Target, a bacterial CENP-V/GFA domain-containing protein: MIERVATCRCGQLTATCRGEPVRVSVCHCLACQKRTGSAFGAQARWADDNVALSGNAKEWARTADSGNRITYRFCPECGSTVTYTIENWPGVTALPYGAFAGTDMPAPGFSVYDDRRHPWVDILGDDVKRSTSEGARKQPSLDLLGKKD

Starting minibinder: QSPREKMKIMKELLKLLKKMEKESKNPKMKEVLKAIREELFEEMIIFDLEEPFNKKAFRKYMKEFKEIIELFEKVFGVKVPEELHELIKKALQ

Predicted starting complex, target first:
Amino acid sequence: MIERVATCRCGQLTATCRGEPVRVSVCHCLACQKRTGSAFGAQARWADDNVALSGNAKEWARTADSGNRITYRFCPECGSTVTYTIENWPGVTALPYGAFAGTDMPAPGFSVYDDRRHPWVDILGDDVKRSTSEGARKQPSLDLLGKKD
Amino acid sequence: QSPREKMKIMKELLKLLKKMEKESKNPKMKEVLKAIREELFEEMIIFDLEEPFNKKAFRKYMKEFKEIIELFEKVFGVKVPEELHELIKKALQ
């Protein structure tokens, strides 16, 4: 069984992720840019049962407009976020893509809020599912049902 | 309707899709239902991570979801539970 390890910058907080991620995505929305302090947000998701956290984590939480709590777990020694979860969503843990730096991570399959993307950023790949802030995007289910743009 | 109510509707839709997927004996239907469920789940996450809640994108997605469900019914010659159509209608109000 393949394992990938996410780590904070200093190495003391780690998340061991078993198997392949269920999803790898990029989000260009302004909230994700501000949240990460980067040109875009990038994250991978695993089922909760496949993520084991080790080390000392501190939590910070906010409440989404929906009322769901979003909980971030970060290293108190270096400040790096290693996981985050959303209350009431079934069973997945998100990890910043950058926490896997130096490992063999799959490329993103999704690039959302593409209309908010910096003009010097391009997420490569013919198979990347792309969408914009207006919600117009191709859905794999439409392809399976025989519907094209 | 508030973002809280909109996201509650999506959660209910997800539950219905999971049940339909589990109960389907047609492998092609299962594959399509899985894709619909995974798409809905990703949208739920995106809407909760965005600040502020993107009402325009939500409405556009729900219109697309309605189209997907109607096409599913047509392609497979089936009807989905009426509750699913009712939730879509509620989400678009």

All structures and binding changes here come from a structure prediction model's assessment of each variant's interface, not from measurements.

## Step 1: Arg4 and Glu43

What do R4I and E43Q do to the starting binder?

Prediction: Expected affinity is essentially unchanged. In the first helix, Ile4 rests against target Ser66 as arginine did, so that contact seems not to need a charge. In the second helix, Gln43 gives up only a faint touch on target Gln139. The starting design remains the current lead.

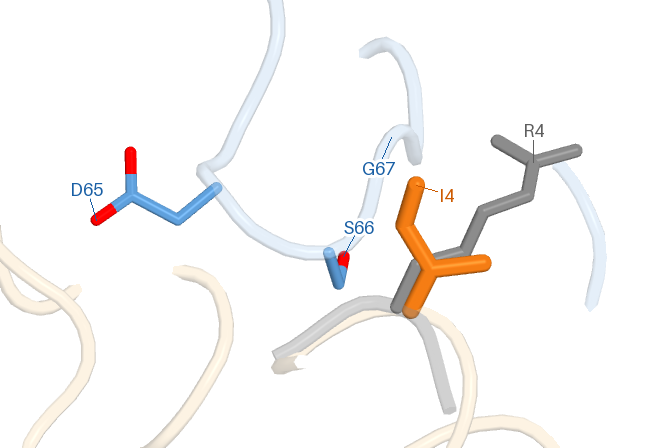
R4I beside target Asp65, Ser66 and Gly67, with the old side chain gray, the new one orange and target residues blue. Each close-up shows one of several predicted models, with close polar atoms joined by dashes; a bond that most other predictions lack is treated as absent in the text.

## Step 2: Pro3 and Ile36

How do P3M and I36T fare?

Prediction: The calculation has no preference, and neither is kept. Pro3 lay against target Asp65, whereas methionine only grazes it and Ser66. Binder position 36 hardly reaches target Ser141 with either side chain, suggesting that both sites are peripheral.

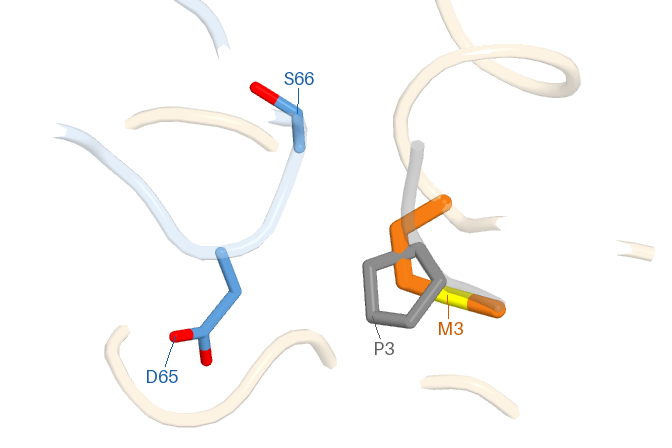
P3M with target Asp65 and Ser66.

## Step 3: Pro3 and Leu71

What about P3A with L71F?

Prediction: No real change in affinity is expected, so the current lead stands. Ala3 preserves the contact with target Asp65. In the third helix, Phe71 meets target Leu145 and Lys147 just as leucine did, so the larger hydrophobe finds no new partner.

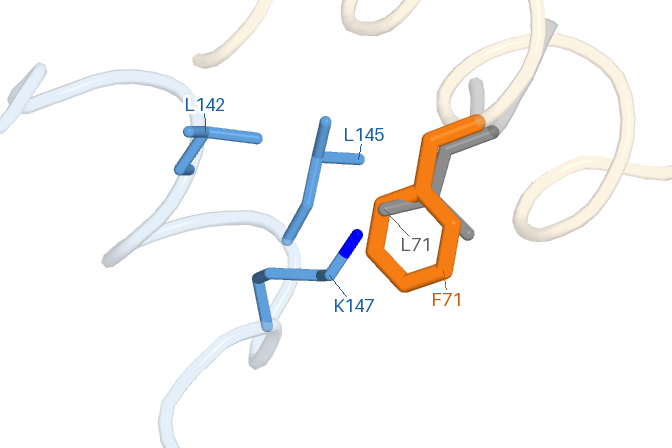
L71F with target Leu142, Leu145 and Lys147.

## Step 4: Arg4 and Ile68

Do R4K and I68N make a difference?

Prediction: The calculation is indifferent, and both are dropped. Lys4 still touches target Ser66. In the third helix, Ile68 leaned on target Gln139 and Leu142; asparagine stays against Leu142 and hydrogen-bonds to Gln139 and Ser141, perhaps an even trade of nonpolar for polar contact.

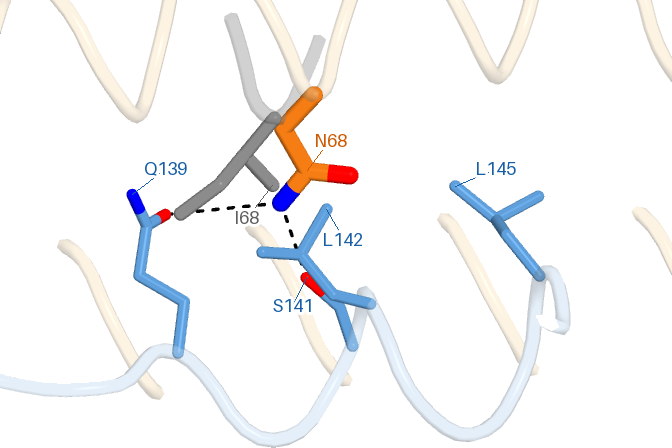
I68N with target Gln139, Ser141, Leu142 and Leu145.

## Step 5: Glu43 and Tyr61

What follows from E43D and Y61N?

Prediction: The pair is expected to enhance affinity and joins the current lead. Tyr61, in the third helix, only brushed target Gln139. Asparagine sits against target Gly135 and hydrogen-bonds to the Ala136 backbone, a natural role for a small amide beside a loop. Asp43 has no lasting contact, making Asn61 the likelier cause, though neither is tested alone.

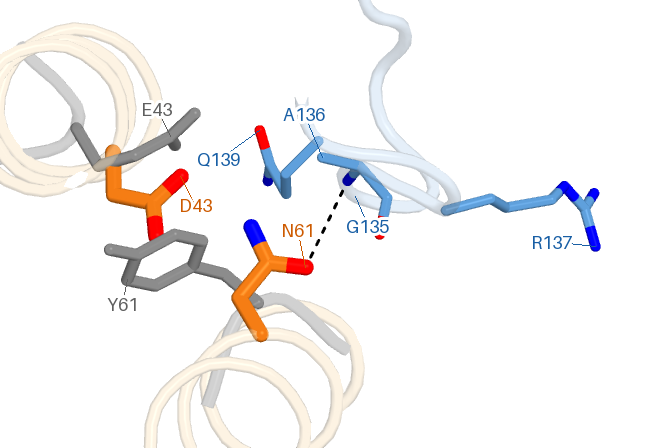
Y61N and E43D with target Gly135, Ala136, Arg137 and Gln139.

## Step 6: Lys28 and Glu39

How are K28Y and E39Y received?

Prediction: They are disfavored by the calculation and discarded. Glu39, in the second helix, hydrogen-bonded to both the backbone and side chain of target Ser141. Tyrosine instead lies against target Phe110, Lys129, Arg137 and Pro140, which may not repay those lost bonds. Tyr28 adds only a glancing contact with target Leu144.

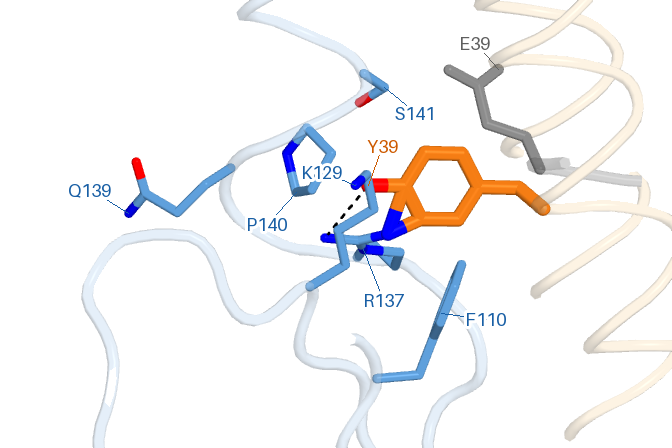
E39Y with target Phe110, Lys129, Arg137, Gln139, Pro140 and Ser141.

## Step 7: Glu31 and Glu42

What happens with E31G and E42M in the second helix?

Prediction: Affinity is expected to hold steady, and the current lead stays. Gly31 loses most of glutamate's contact with target Leu144, while Met42 exchanges target Phe110 and Val112 for Arg23. Neither glutamate appears essential here.

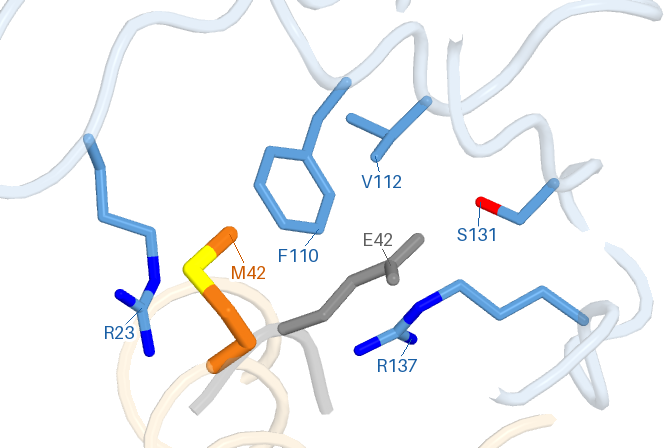
E42M with target Arg23, Phe110, Val112, Ser131 and Arg137.

## Step 8: Glu39 and Glu64

Where do E39N and E64I take the design?

Prediction: Reduced affinity is expected, so neither is kept. The shorter Asn39 bonds to target Arg137 and Gln139 but loses Ser141. In the third helix, Ile64 touches target Ala136 and Gln139 but cannot reproduce glutamate's hydrogen bond to Gln139. Either loss could be responsible.

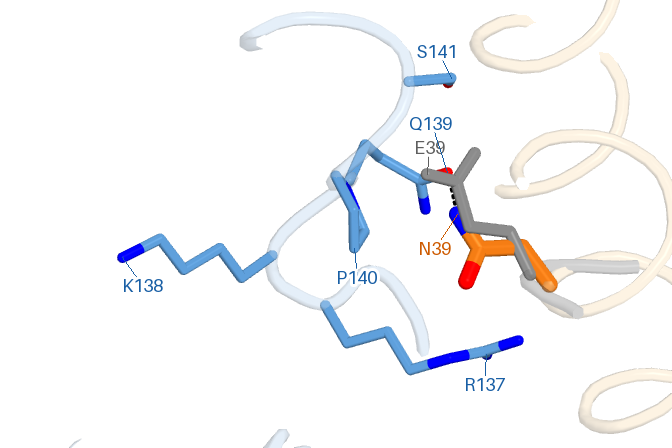
E39N with target Arg137, Lys138, Gln139, Pro140 and Ser141.

## Step 9: Arg4 and Ile68

What is the effect of R4S with I68Q?

Prediction: The calculation rates the variant level with the current lead, which stays. Ser4 gives up target Gly67 but hydrogen-bonds to the Ser66 backbone. Gln68 swaps contacts with target Gln139 and Leu142 for a hydrogen bond to Ser141, apparently another even exchange.

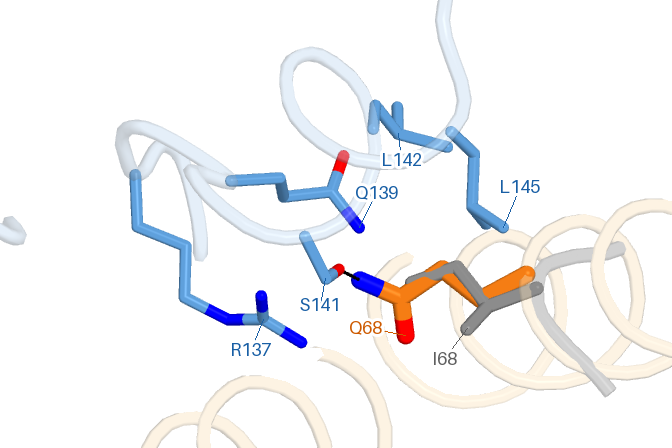
I68Q with target Arg137, Gln139, Ser141, Leu142 and Leu145.

## Step 10: Glu51 and Leu71

How does E51K do alongside L71F?

Prediction: The calculation disfavors this pair, and it is dropped. In the binder's loop, Glu51 sat near the like-charged target Asp65. Lysine forms a salt bridge there but brings its positive charge close to target Arg62. Phe71 keeps leucine's partners and was tolerated in step 3, so suspicion falls on the charge reversal.

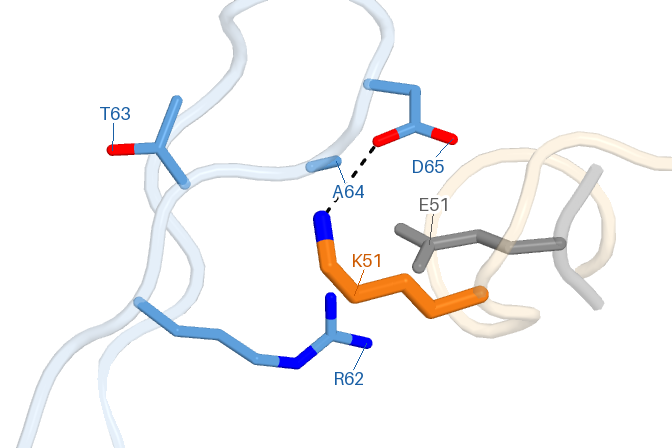
E51K with target Arg62, Thr63, Ala64 and Asp65.

## Step 11: Glu67 and Ile68

What comes of E67N and I68V?

Prediction: They leave expected affinity about where it was and are not adopted. Binder position 67 has no persistent target contact either way. The smaller Val68 lets go of target Gln139 but retains Leu142, again suggesting a tolerant position.

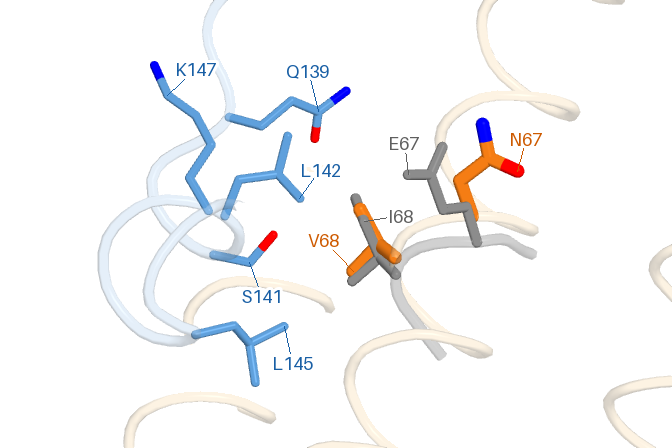
I68V and E67N with target Gln139, Ser141, Leu142, Leu145 and Lys147.

## Step 12: Glu39 and Glu50

What do E39A and E50Q bring?

Prediction: They are favored by the calculation, and both enter the current lead. Ala39 surrenders the bonds to target Ser141. In the loop, Gln50 trades contact with target Tyr113 and a salt bridge with Arg116 for a hydrogen bond to the Ser133 backbone. The binder also shifts: its Ala35 backbone now bonds to target Ser141, and its Asp43 engages target Lys138 and the Ala136 backbone. This rearrangement may explain the gain.

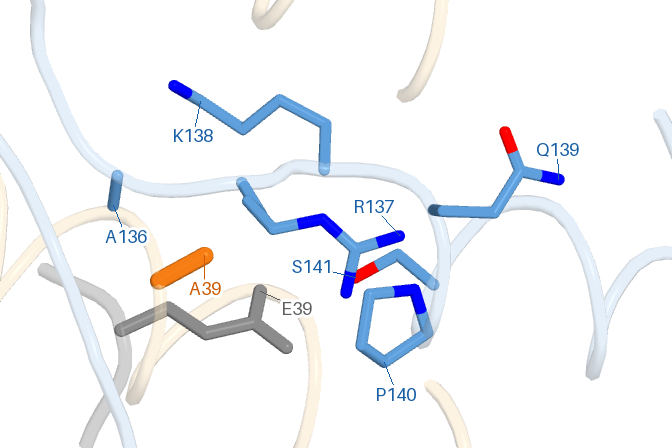
E39A with target Ala136, Arg137, Lys138, Gln139, Pro140 and Ser141.

## Step 13: Ala39 and Glu51

How does the design respond to A39V and E51W?

Prediction: Affinity is expected to fall sharply, and both are rejected. Val39 presses against target Gln139 and Pro140, beyond alanine's light contacts, and binder Asp43 loses its salt bridge with target Lys138. Trp51 forfeits glutamate's salt bridge with target Arg62 and its bond to the Asp65 backbone. Either nonpolar replacement could account for the damage.

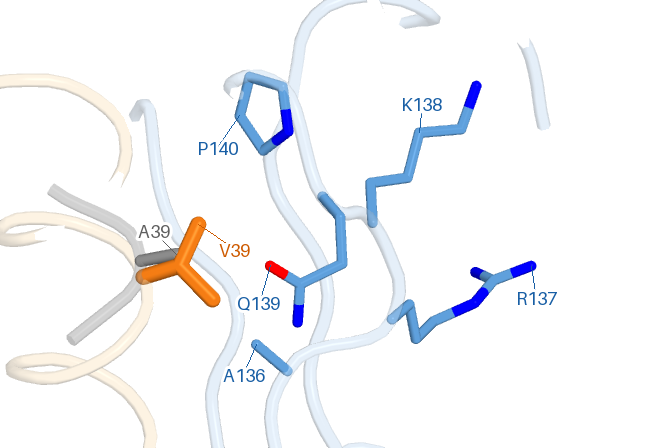
A39V with target Ala136, Arg137, Lys138, Gln139 and Pro140.

## Step 14: Lys28 and Leu49

What is the result of K28N with L49F?

Prediction: The pair is expected to reduce affinity and is set aside. Asn28 loses a marginal contact with target Leu144. At the end of the second helix, Phe49 meets target Ile70 and Ile86, as leucine did. The ring may fit this aliphatic patch less well, but the contacts offer no clear explanation.

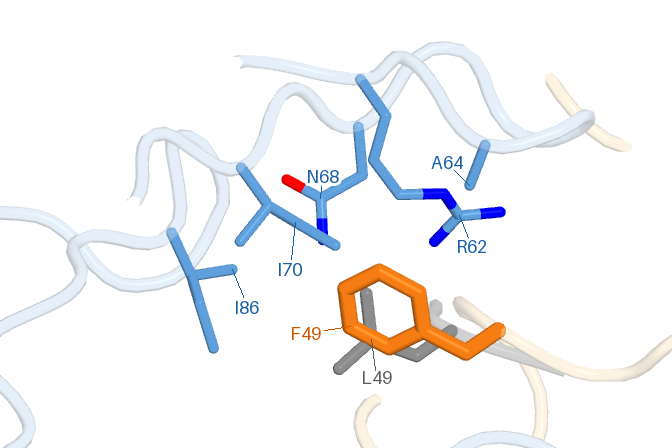
L49F with target Arg62, Ala64, Asn68, Ile70 and Ile86.

## Step 15: Lys28 and Phe41

How do K28I and F41L compare with the current lead?

Prediction: The calculation strongly disfavors them, and neither is retained. Ile28 loses lysine's slight touch on target Leu144. In the second helix, Leu41 still meets target Trp89, but the binder shifts and its Asp43 loses its bonds to target Ala136 and Lys138. Phenylalanine's ring against tryptophan may help fix the orientation, though K28I could contribute.

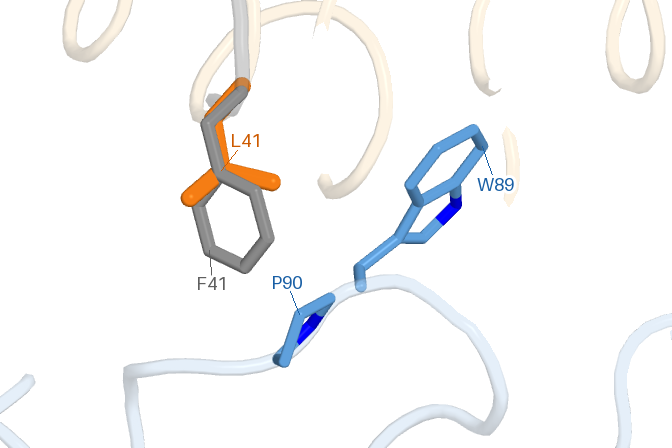
F41L with target Trp89 and Pro90, the old binder overlaid on the new pose.

## Step 16: Ala39 and Asp48

What happens with A39E and D48G?

Prediction: Enhanced affinity is expected, and both pass into the current lead. Glu39 regains its bonds to target Ser141 and touches Lys138. Asp48, late in the second helix, hydrogen-bonded to target Ser66, Asn68 and Asn88; glycine holds Ser66 and Asn68 through its backbone alone. Avoiding a partly buried charge might help, but the two edits' contributions cannot be separated.

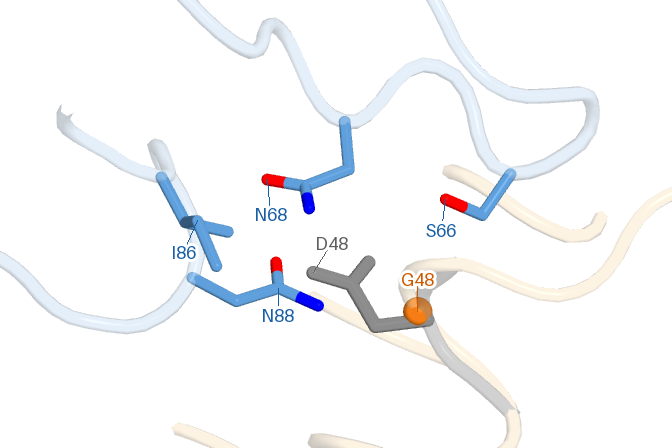
D48G with target Ser66, Asn68, Ile86 and Asn88.

## Step 17: Pro3 and Arg4

What do P3Y and R4Y do?

Prediction: Together they are disfavored by the calculation, leaving the current lead in place. Tyr3 touches target Ser66 as proline did. Arg4 had by now acquired a salt bridge with target Glu87 and a bond to the Gly67 backbone; tyrosine offers an uncharged hydrogen bond to Glu87 instead. The charge may matter in this pose, although earlier leads tolerated its removal.

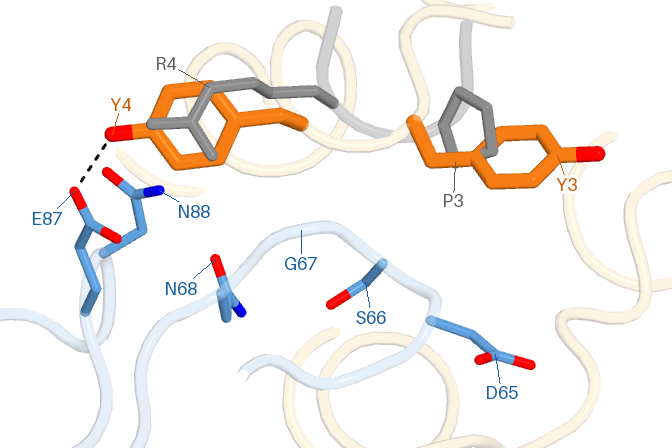
R4Y and P3Y with target Asp65, Ser66, Gly67, Asn68, Glu87 and Asn88.

## What this target wants

The best design comes from step 16 and carries E43D, D48G, E50Q and Y61N. It is strongly favored over the start, with a confidently predicted interface.

Final sequence: QSPREKMKIMKELLKLLKKMEKESKNPKMKEVLKAIREELFEDMIIFGLQEPFNKKAFRKNMKEFKEIIELFEKVFGVKVPEELHELIKKALQ

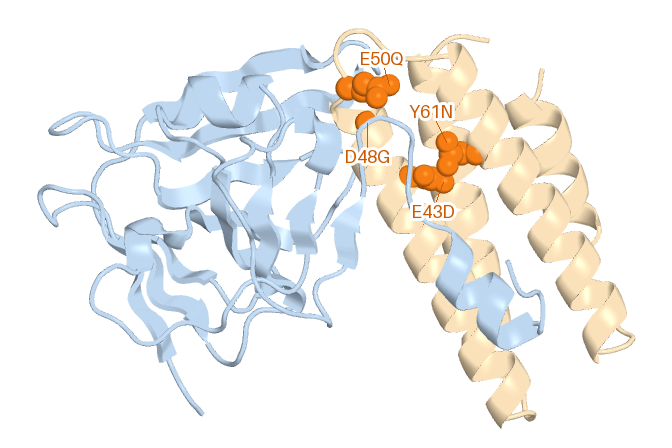
The final complex, with the target pale blue, the binder pale orange and side chains that differ from the start as orange spheres.

The predictions favor polar partners for the target stretch from Ser133 to Ser141. Binder Gln50, Asn61 and Asp43 bond to its backbone, Asp43 and Glu64 pair with target Lys138, and Glu39 holds target Ser141. Alanine is also workable at binder position 39, in a shifted pose.

Elsewhere, they favor the binder's aromatic Phe41 against target Trp89, aliphatic Leu49 against Ile70 and Ile86, and Gly48 with its backbone bonded to Ser66 and Asn68. Binder Glu51 and Arg4 complement the charges of target Arg62 and Glu87. Binder Val32, Leu71, Phe72 and Val75 cover target Leu145, while binder position 68 tolerated both polar and nonpolar side chains in earlier leads.

Since every edit was tested in a pair, the warnings are provisional. The calculation disfavors binders with tyrosine, asparagine or valine at 39, lysine or tryptophan at 51, leucine at 41, phenylalanine at 49, isoleucine at 64, or tyrosines at 3 and 4. Every variant replacing binder Lys28 also fares worse, despite that residue's minimal contact with the target.